Changing a nanobody against a mycobacterial Suppressor of fused-like protein

The surface covered by this nanobody combined a strand edge, its neighboring loops and flanking helices, with both hydrophobic and charged side chains on offer. It belonged to a Suppressor of fused-like domain-containing protein from Mycobacterium, and the sequence shown may be one domain of that protein.

Target: MSLDSVRAHLRDYFGVEPASASVTFLGVEPIEVLRFGVGELVNYVSLGCSREPPHVEVVLRLRDPGPATGLARSMAVLAATPAVEGVELVGDALIDLGAPLWTGAPFTAMLLGPSEIPDHDAVGFLSATPITATEAAWVRLKGADAMRQAWEHDGVDVLDPYRPAAQPH

Starting nanobody: EVQLVESGGGLVQPGGSLRLSCVGSGRTSGIYIMGWYRQAPGQEPEFLARISREGYAEYADSVKGRFTISRDLAKSTVYLQMDYLKPEDTAVYYCNAQGIVSARDAWGQGTQVTVSS

Predicted structure:
Amino acid sequence: MSLDSVRAHLRDYFGVEPASASVTFLGVEPIEVLRFGVGELVNYVSLGCSREPPHVEVVLRLRDPGPATGLARSMAVLAATPAVEGVELVGDALIDLGAPLWTGAPFTAMLLGPSEIPDHDAVGFLSATPITATEAAWVRLKGADAMRQAWEHDGVDVLDPYRPAAQPH
Amino acid sequence: EVQLVESGGGLVQPGGSLRLSCVGSGRTSGIYIMGWYRQAPGQEPEFLARISREGYAEYADSVKGRFTISRDLAKSTVYLQMDYLKPEDTAVYYCNAQGIVSARDAWGQGTQVTVSS
């Protein structure tokens, strides 16, 4: 598998050319983050996470918040965790950065889940949904399925970059 | 493996203060976030506060302005200063510690806080 092949796959999938940023980490190959603007949506996709098992890249999708200073770095931090911490990223994993995902964001964590992007050459894709500290606490206590059920029940738009935390029932 | 031990709970009158401590031991180098939760009998657990390695703190609305979280990185210890305590703050208080990637990480066994006249 090659990251150039994955980049081409993503370009075909989104139908636009991405912007790119590269983030370096001590002792780890650089992580590239691609930004695809599609209509009123923006997608941030990692390139480099798939170097490590289980060979996935991560994608975060939002209604375009305009400038999201720091989001590419947050995505790169997530994407580097397999190499830095020796962990495997799987569906339903909770990623908690303990700091805003971008300047002014109400979200400090991400919940991984399935993605609509088709696998390419044994590289899979996981979605990363921005969540608040309160929601991260719910996931720790009750699991990812409970969080998703609460979102569905309350009609929460998880793509909304300004949304409040979901309320418990 | 990380082990967490809470201390500082007890009985206090309404309007009083308590300071909880949570000491981590074992393989603490992977700890990135420490935090506090509570559970009253018959109630669901509640997030209260957390603090990252960089010192970024976040609070639940229910305790904002009354509770302050702080951390001593050298001792792998987190503190919760609780002021203006109310009877509804009565609960078992639990410490939590985790790395960046977490599903369910280390939890302490809890310390009882009782606010009663």

Residues are numbered sequentially along each chain, without an antibody numbering scheme. Every structure, gain, loss and tie described here was computed rather than measured. Each design was made from the current lead, initially the starting nanobody, and compared with it.

For G99L, in the binder's CDR3, the predicted verdict on binding was unfavorable. Gly99 had made no steady contact with the target, and the leucine variant could not be placed reliably. Glycine allows tight packing and unusual backbone angles, so the loop may have needed it even without a direct contact.

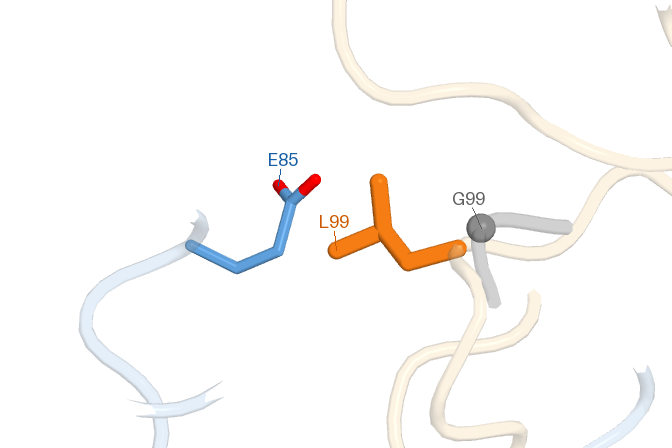
G99L near target Glu85, with the old residue gray, the new side chain orange and the target blue. The close-ups each come from a single predicted structure, whose polar contacts are dashed; the discussion ignores those that don't recur across predictions.

The modelled interaction with the target was essentially unaffected by G30R, in CDR1. Gly30 had no lasting contact, and Arg30 only grazed target Glu85. Opposite charges attract, but such a glancing encounter apparently added little, and the change was not kept.

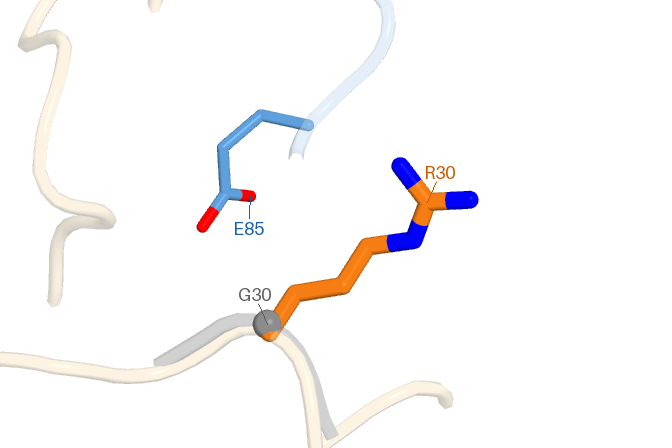
G30R beside target Glu85.

Introducing Y32K and Y56R together left predicted affinity about the same. In CDR1, Tyr32 had leaned on target Leu97 and hydrogen-bonded to its backbone, while in CDR2, Tyr56 had covered target Gly98, Ala99 and Pro100. The variant's pose was uncertain, so what the positively charged replacements did was unknown. The current lead stayed.

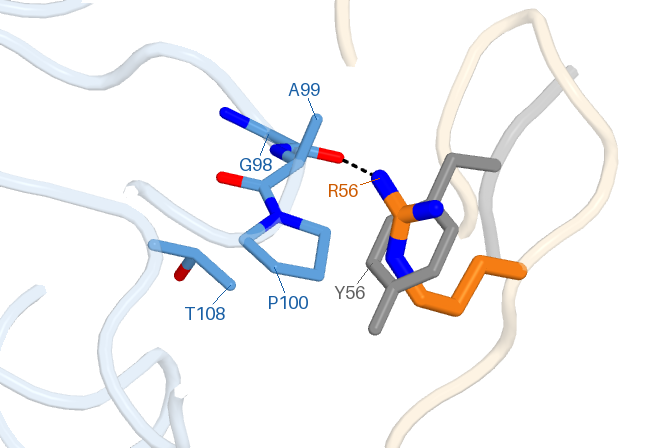
Y56R near target Gly98, Ala99, Pro100 and Thr108.

With Y56H, computed binding held steady. The smaller histidine ring still lay against target Ala99 and Pro100 but no longer met Gly98. This suggested that full coverage of that loop by tyrosine was dispensable, though histidine offered no reason to switch.

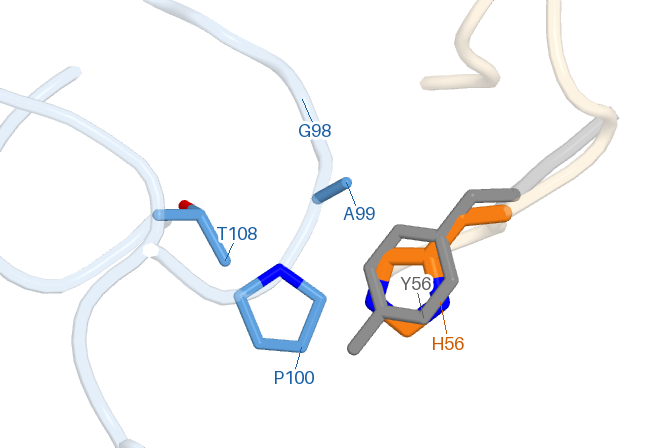
Y56H beside the target's Gly98 to Pro100 loop.

R50L, in CDR2, left the binder's predicted hold much as it was. Arg50 had formed a salt bridge with target Asp96, hydrogen-bonded to Thr108 and rested against Ala133. Leucine can make neither polar interaction, so the old contacts did not explain the tie, and no dependable pose emerged to clarify it. Arg50 was retained.

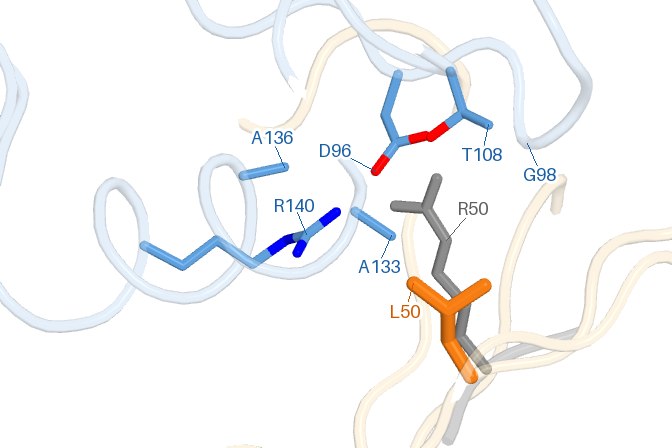
R50L among target Asp96, Thr108, Ala133 and Arg140.

With S52Y and V101F, the modelled complex seemed more loosely bound. Ser52 in CDR2 had sat against target Gly98, and Val101 in CDR3 had nestled among target Thr81, Val87 and Ile95. The variant had no trustworthy placement. Either aromatic ring might have crowded its site, but this paired design could not apportion the blame.

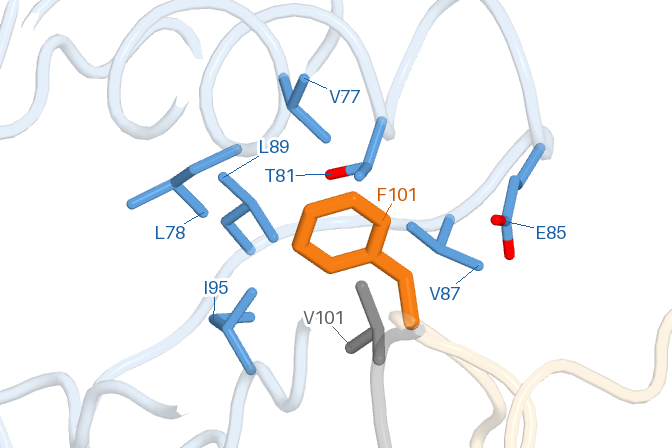
V101F, with the variant laid onto the earlier design's pose, near target Thr81, Val87, Leu89 and Ile95.

For S52L alone, the computed binding verdict was unfavorable. Serine's contact with target Gly98 gave way to an unresolved binding arrangement. A target glycine leaves its backbone exposed, and a larger, nonpolar leucine may have crowded that backbone without offering a hydrogen bond. Ser52 stayed.

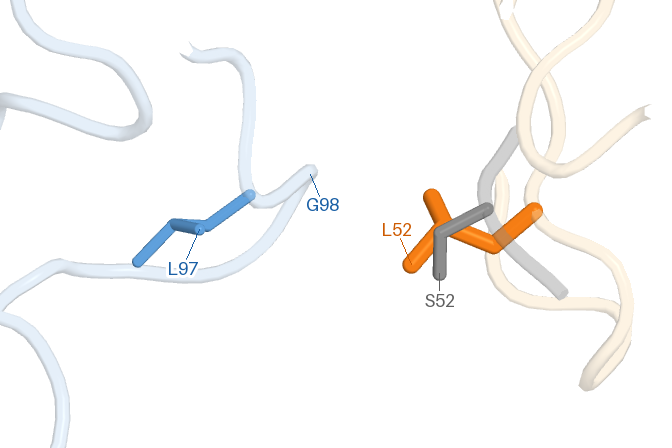
S52L beside target Leu97 and Gly98.

The predicted interaction was largely indifferent to Y56F. Without tyrosine's hydroxyl, the ring kept its contact with target Ala99 but lost Gly98 and Pro100. As with histidine, reduced coverage carried no clear cost, suggesting a tolerant position. The current lead kept its tyrosine.

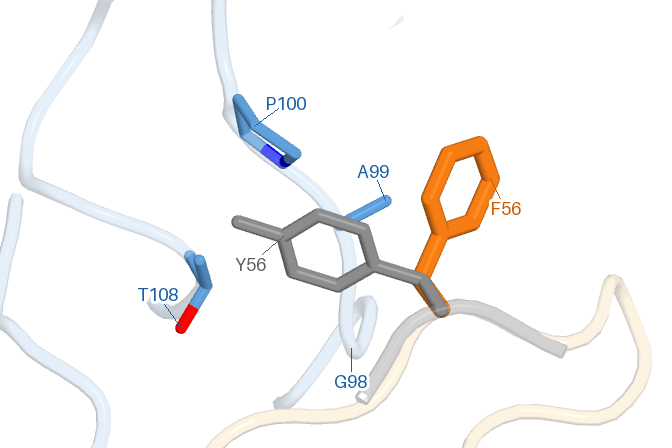
Y56F near target Gly98, Ala99 and Pro100.

Introducing Q98A into CDR3 greatly increased predicted affinity. Gln98 had hydrogen-bonded to target Arg140, whereas Ala98 hardly reached it, so the lost bond could not itself explain the gain. In this variant, however, binder Asp105 formed a salt bridge with Arg140 that had not been seen at the start. Shortening the side chain may have freed the arginine for a charged partner, a reminder that an existing hydrogen bond need not be the best use of a site. This design became the current lead.

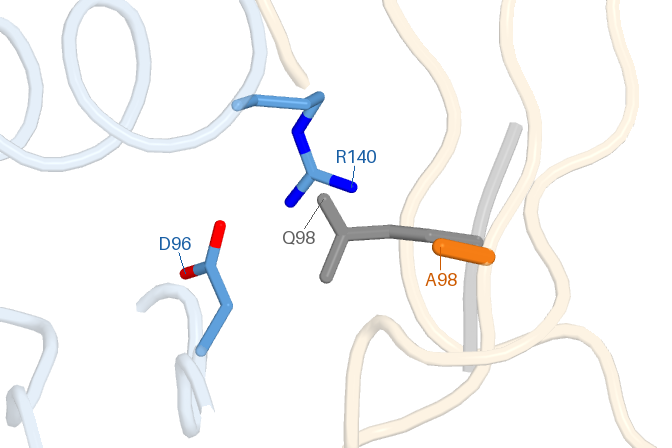
Q98A near target Asp96 and Arg140.

With G99L on top of Q98A, computed binding weakened sharply. Again the binder's glycine had no steady target contact, and again the leucine variant lacked a convincing pose. Making room next door had not helped, which supported the inference that Gly99 served the shape of CDR3. It was retained.

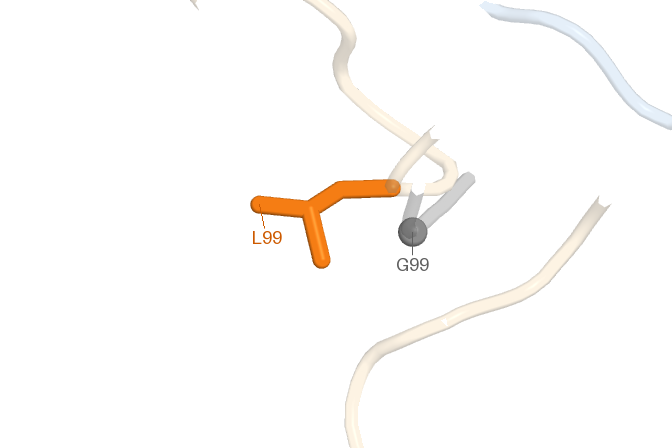
G99L, with no target residue close enough to be drawn.

D105E, in CDR3, tightened the binder's predicted hold. Both aspartate and glutamate formed a salt bridge with target Arg140, so the kind of contact did not change. Glutamate's extra methylene may have given a more comfortable geometry in this particular design, although the contacts did not establish that. Glu105 joined Ala98 in the current lead.

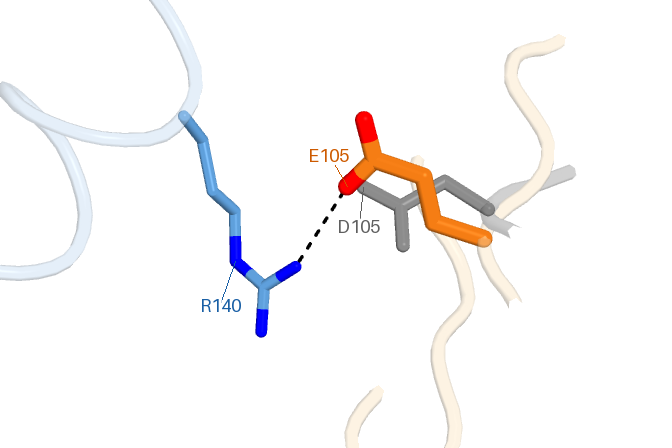
D105E beside target Arg140.

With S52F, the modelled complex seemed far more loosely bound. Ser52 had still been lying against target Gly98, while the phenylalanine variant could not be positioned with assurance. Together with the leucine result, this pointed to little room for hydrophobic bulk beside that loop. The change was dropped.

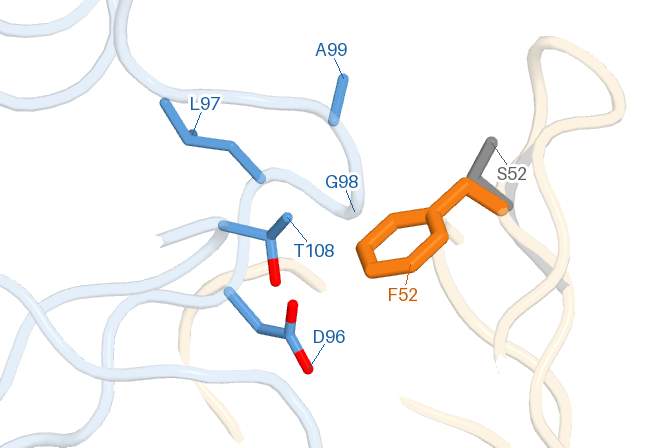
S52F, with the variant laid onto the earlier design's pose, near target Asp96, Leu97, Gly98 and Ala99.

For I100N and S102W together, the predicted verdict was strongly unfavorable. These CDR3 positions had paired with the target strand through backbone hydrogen bonds, binder Ile100 to target Asp96 and binder Ser102 to target Leu94. Ile100 had also touched Thr81, and Ser102 had rested on Leu94. No reliable pose remained. Lost hydrophobic contact, tryptophan's bulk or both could have upset the pairing, and neither change was kept.

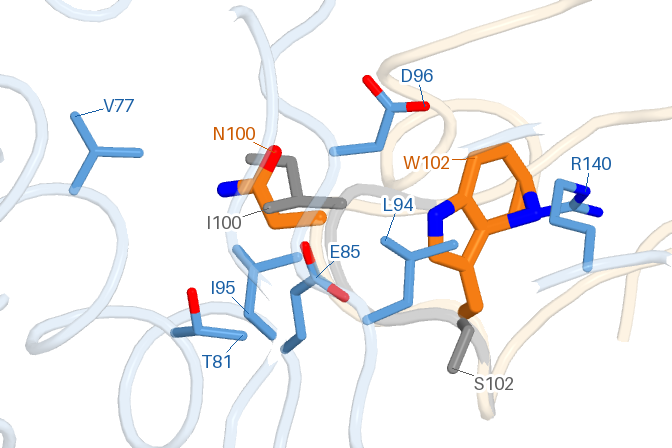
I100N and S102W near target Thr81, Leu94, Ile95 and Asp96.

The computed interaction benefited greatly from Y32N and S52N together. Tyr32 had by then merely leaned on target Leu97, whereas Asn32 hydrogen-bonded to the backbone of Asp96 and Leu97. Asn52 preserved serine's contact with target Gly98 and added hydrogen bonds to the backbone of Leu97 and Gly98. Elsewhere, binder Ile100 gained contact with Leu97, while binder Arg50 came close to the like charge of target Arg140, a possible cost.

Asparagine's compact amide can both donate and accept hydrogen bonds, which plausibly suited this exposed backbone better than the bulkier residues tried at position 52. Neither change was tested alone, so the credit belonged to the pair, and both entered the current lead.

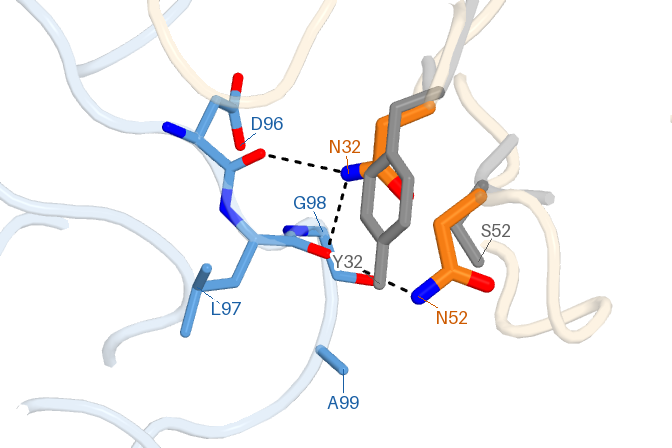
Y32N and S52N along target Asp96, Leu97, Gly98 and Ala99.

Introducing E105D, which restored the original aspartate, left predicted affinity roughly unchanged. Asp105 kept the salt bridge and lay against target Arg140, while binder Ile100 lost its contact with Leu97. Glutamate's earlier advantage therefore seemed to depend on the surrounding design, with negative charge the common feature. Glu105 stayed.

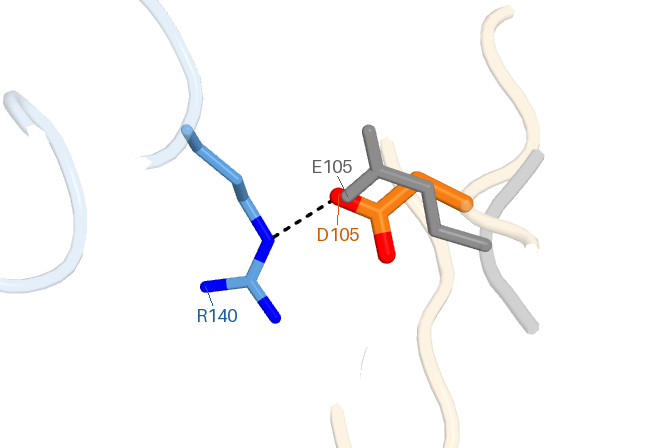
E105D beside target Arg140.

With S102G, modelled binding stayed level. Glycine gave up serine's close contact with target Leu94 but preserved the backbone hydrogen bond to it. The useful part of this position thus appeared to be its main chain. The current lead kept Ser102.

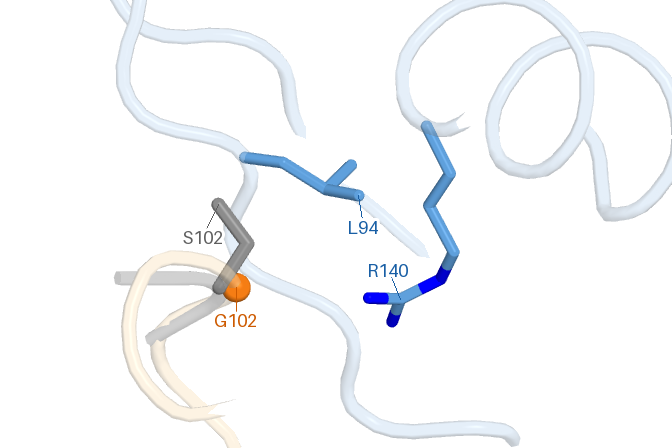
S102G near target Leu94 and Arg140.

V101I left the predicted hold about where it was. Val101 had fitted among target Thr81, Val87, Leu89 and Ile95. Isoleucine kept Thr81, Val87 and Leu89 but exchanged Ile95 for Pro82. This mostly hydrophobic patch seemed to accept a slightly longer aliphatic side chain without rewarding it, so valine remained.

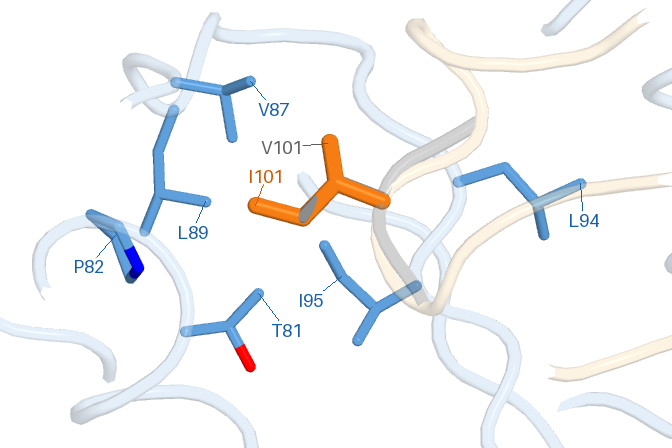
V101I among target Thr81, Pro82, Val87, Leu89 and Ile95.

With S102V, the computed complex seemed much more loosely bound. Valine kept serine's backbone bond and contact with target Leu94, and also pressed against Arg140. Binder Asn96 gained a hydrogen bond to Arg140, and the backbones of binder Ile100 and Val101 gained bonds to target Glu85, but framework Trp107 lost its contact with target Leu141. The branched side chain may have shifted the interface, consistent with glycine being tolerated and the tryptophan-containing pair faring poorly. New contacts did not guarantee a predicted gain, and Ser102 stayed.

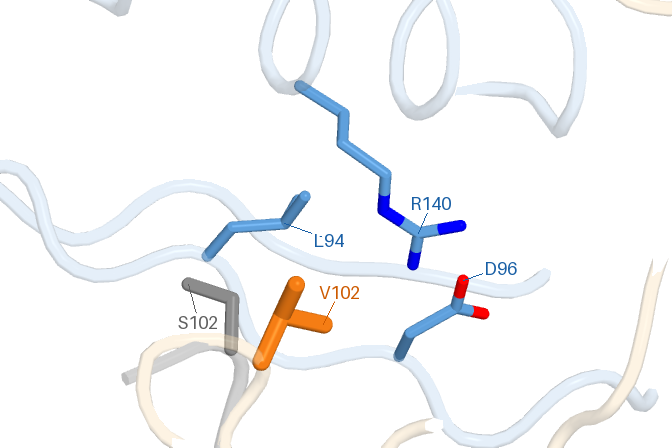
S102V near target Leu94, Asp96 and Arg140.

The best design overall carried Y32N, S52N, Q98A and D105E. It was predicted to bind far better than the starting nanobody, and its interface was modelled with confidence.

Final nanobody: EVQLVESGGGLVQPGGSLRLSCVGSGRTSGINIMGWYRQAPGQEPEFLARINREGYAEYADSVKGRFTISRDLAKSTVYLQMDYLKPEDTAVYYCNAAGIVSAREAWGQGTQVTVSS

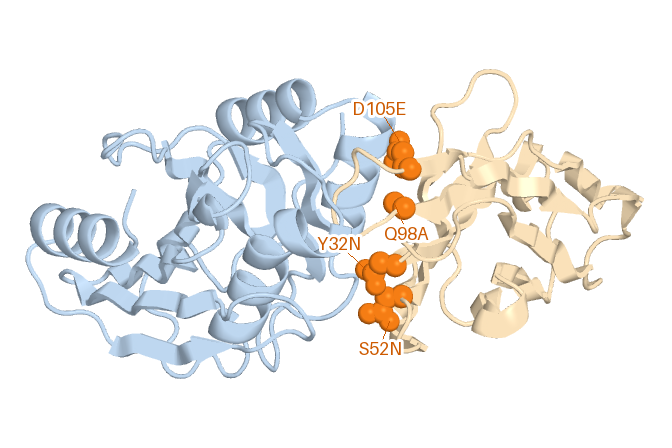
The whole final complex, with the target pale blue, the binder pale orange and side chains that differ from the start as orange spheres.

For this target, the predictions favored a CDR3 that paired its backbone with the exposed strand, through binder positions 100 and 102 against target Asp96 and Leu94. That arrangement went with glycine at binder position 99, isoleucine at 100, valine or isoleucine at 101 for the patch around target Val87, and serine or glycine at 102. They also favored asparagines at binder positions 32 and 52, as a pair, for the target backbone from Asp96 to Gly98. Facing target Arg140, the preferred combination was a small alanine at 98 and an acidic residue at 105.

The binder's framework supplied further contacts that were never varied: Tyr37, Pro45, Phe47 and Trp107 covered the target helix at Ala137 and Leu141, and Glu44 paired with target Lys142. Binder position 56 was permissive, while the apparent tolerance at 50 and the neutral arginine at 30 offered no predicted gain. The predictions argued most clearly against leucine at binder position 99, large hydrophobic side chains at 52, and branching or added bulk at 102.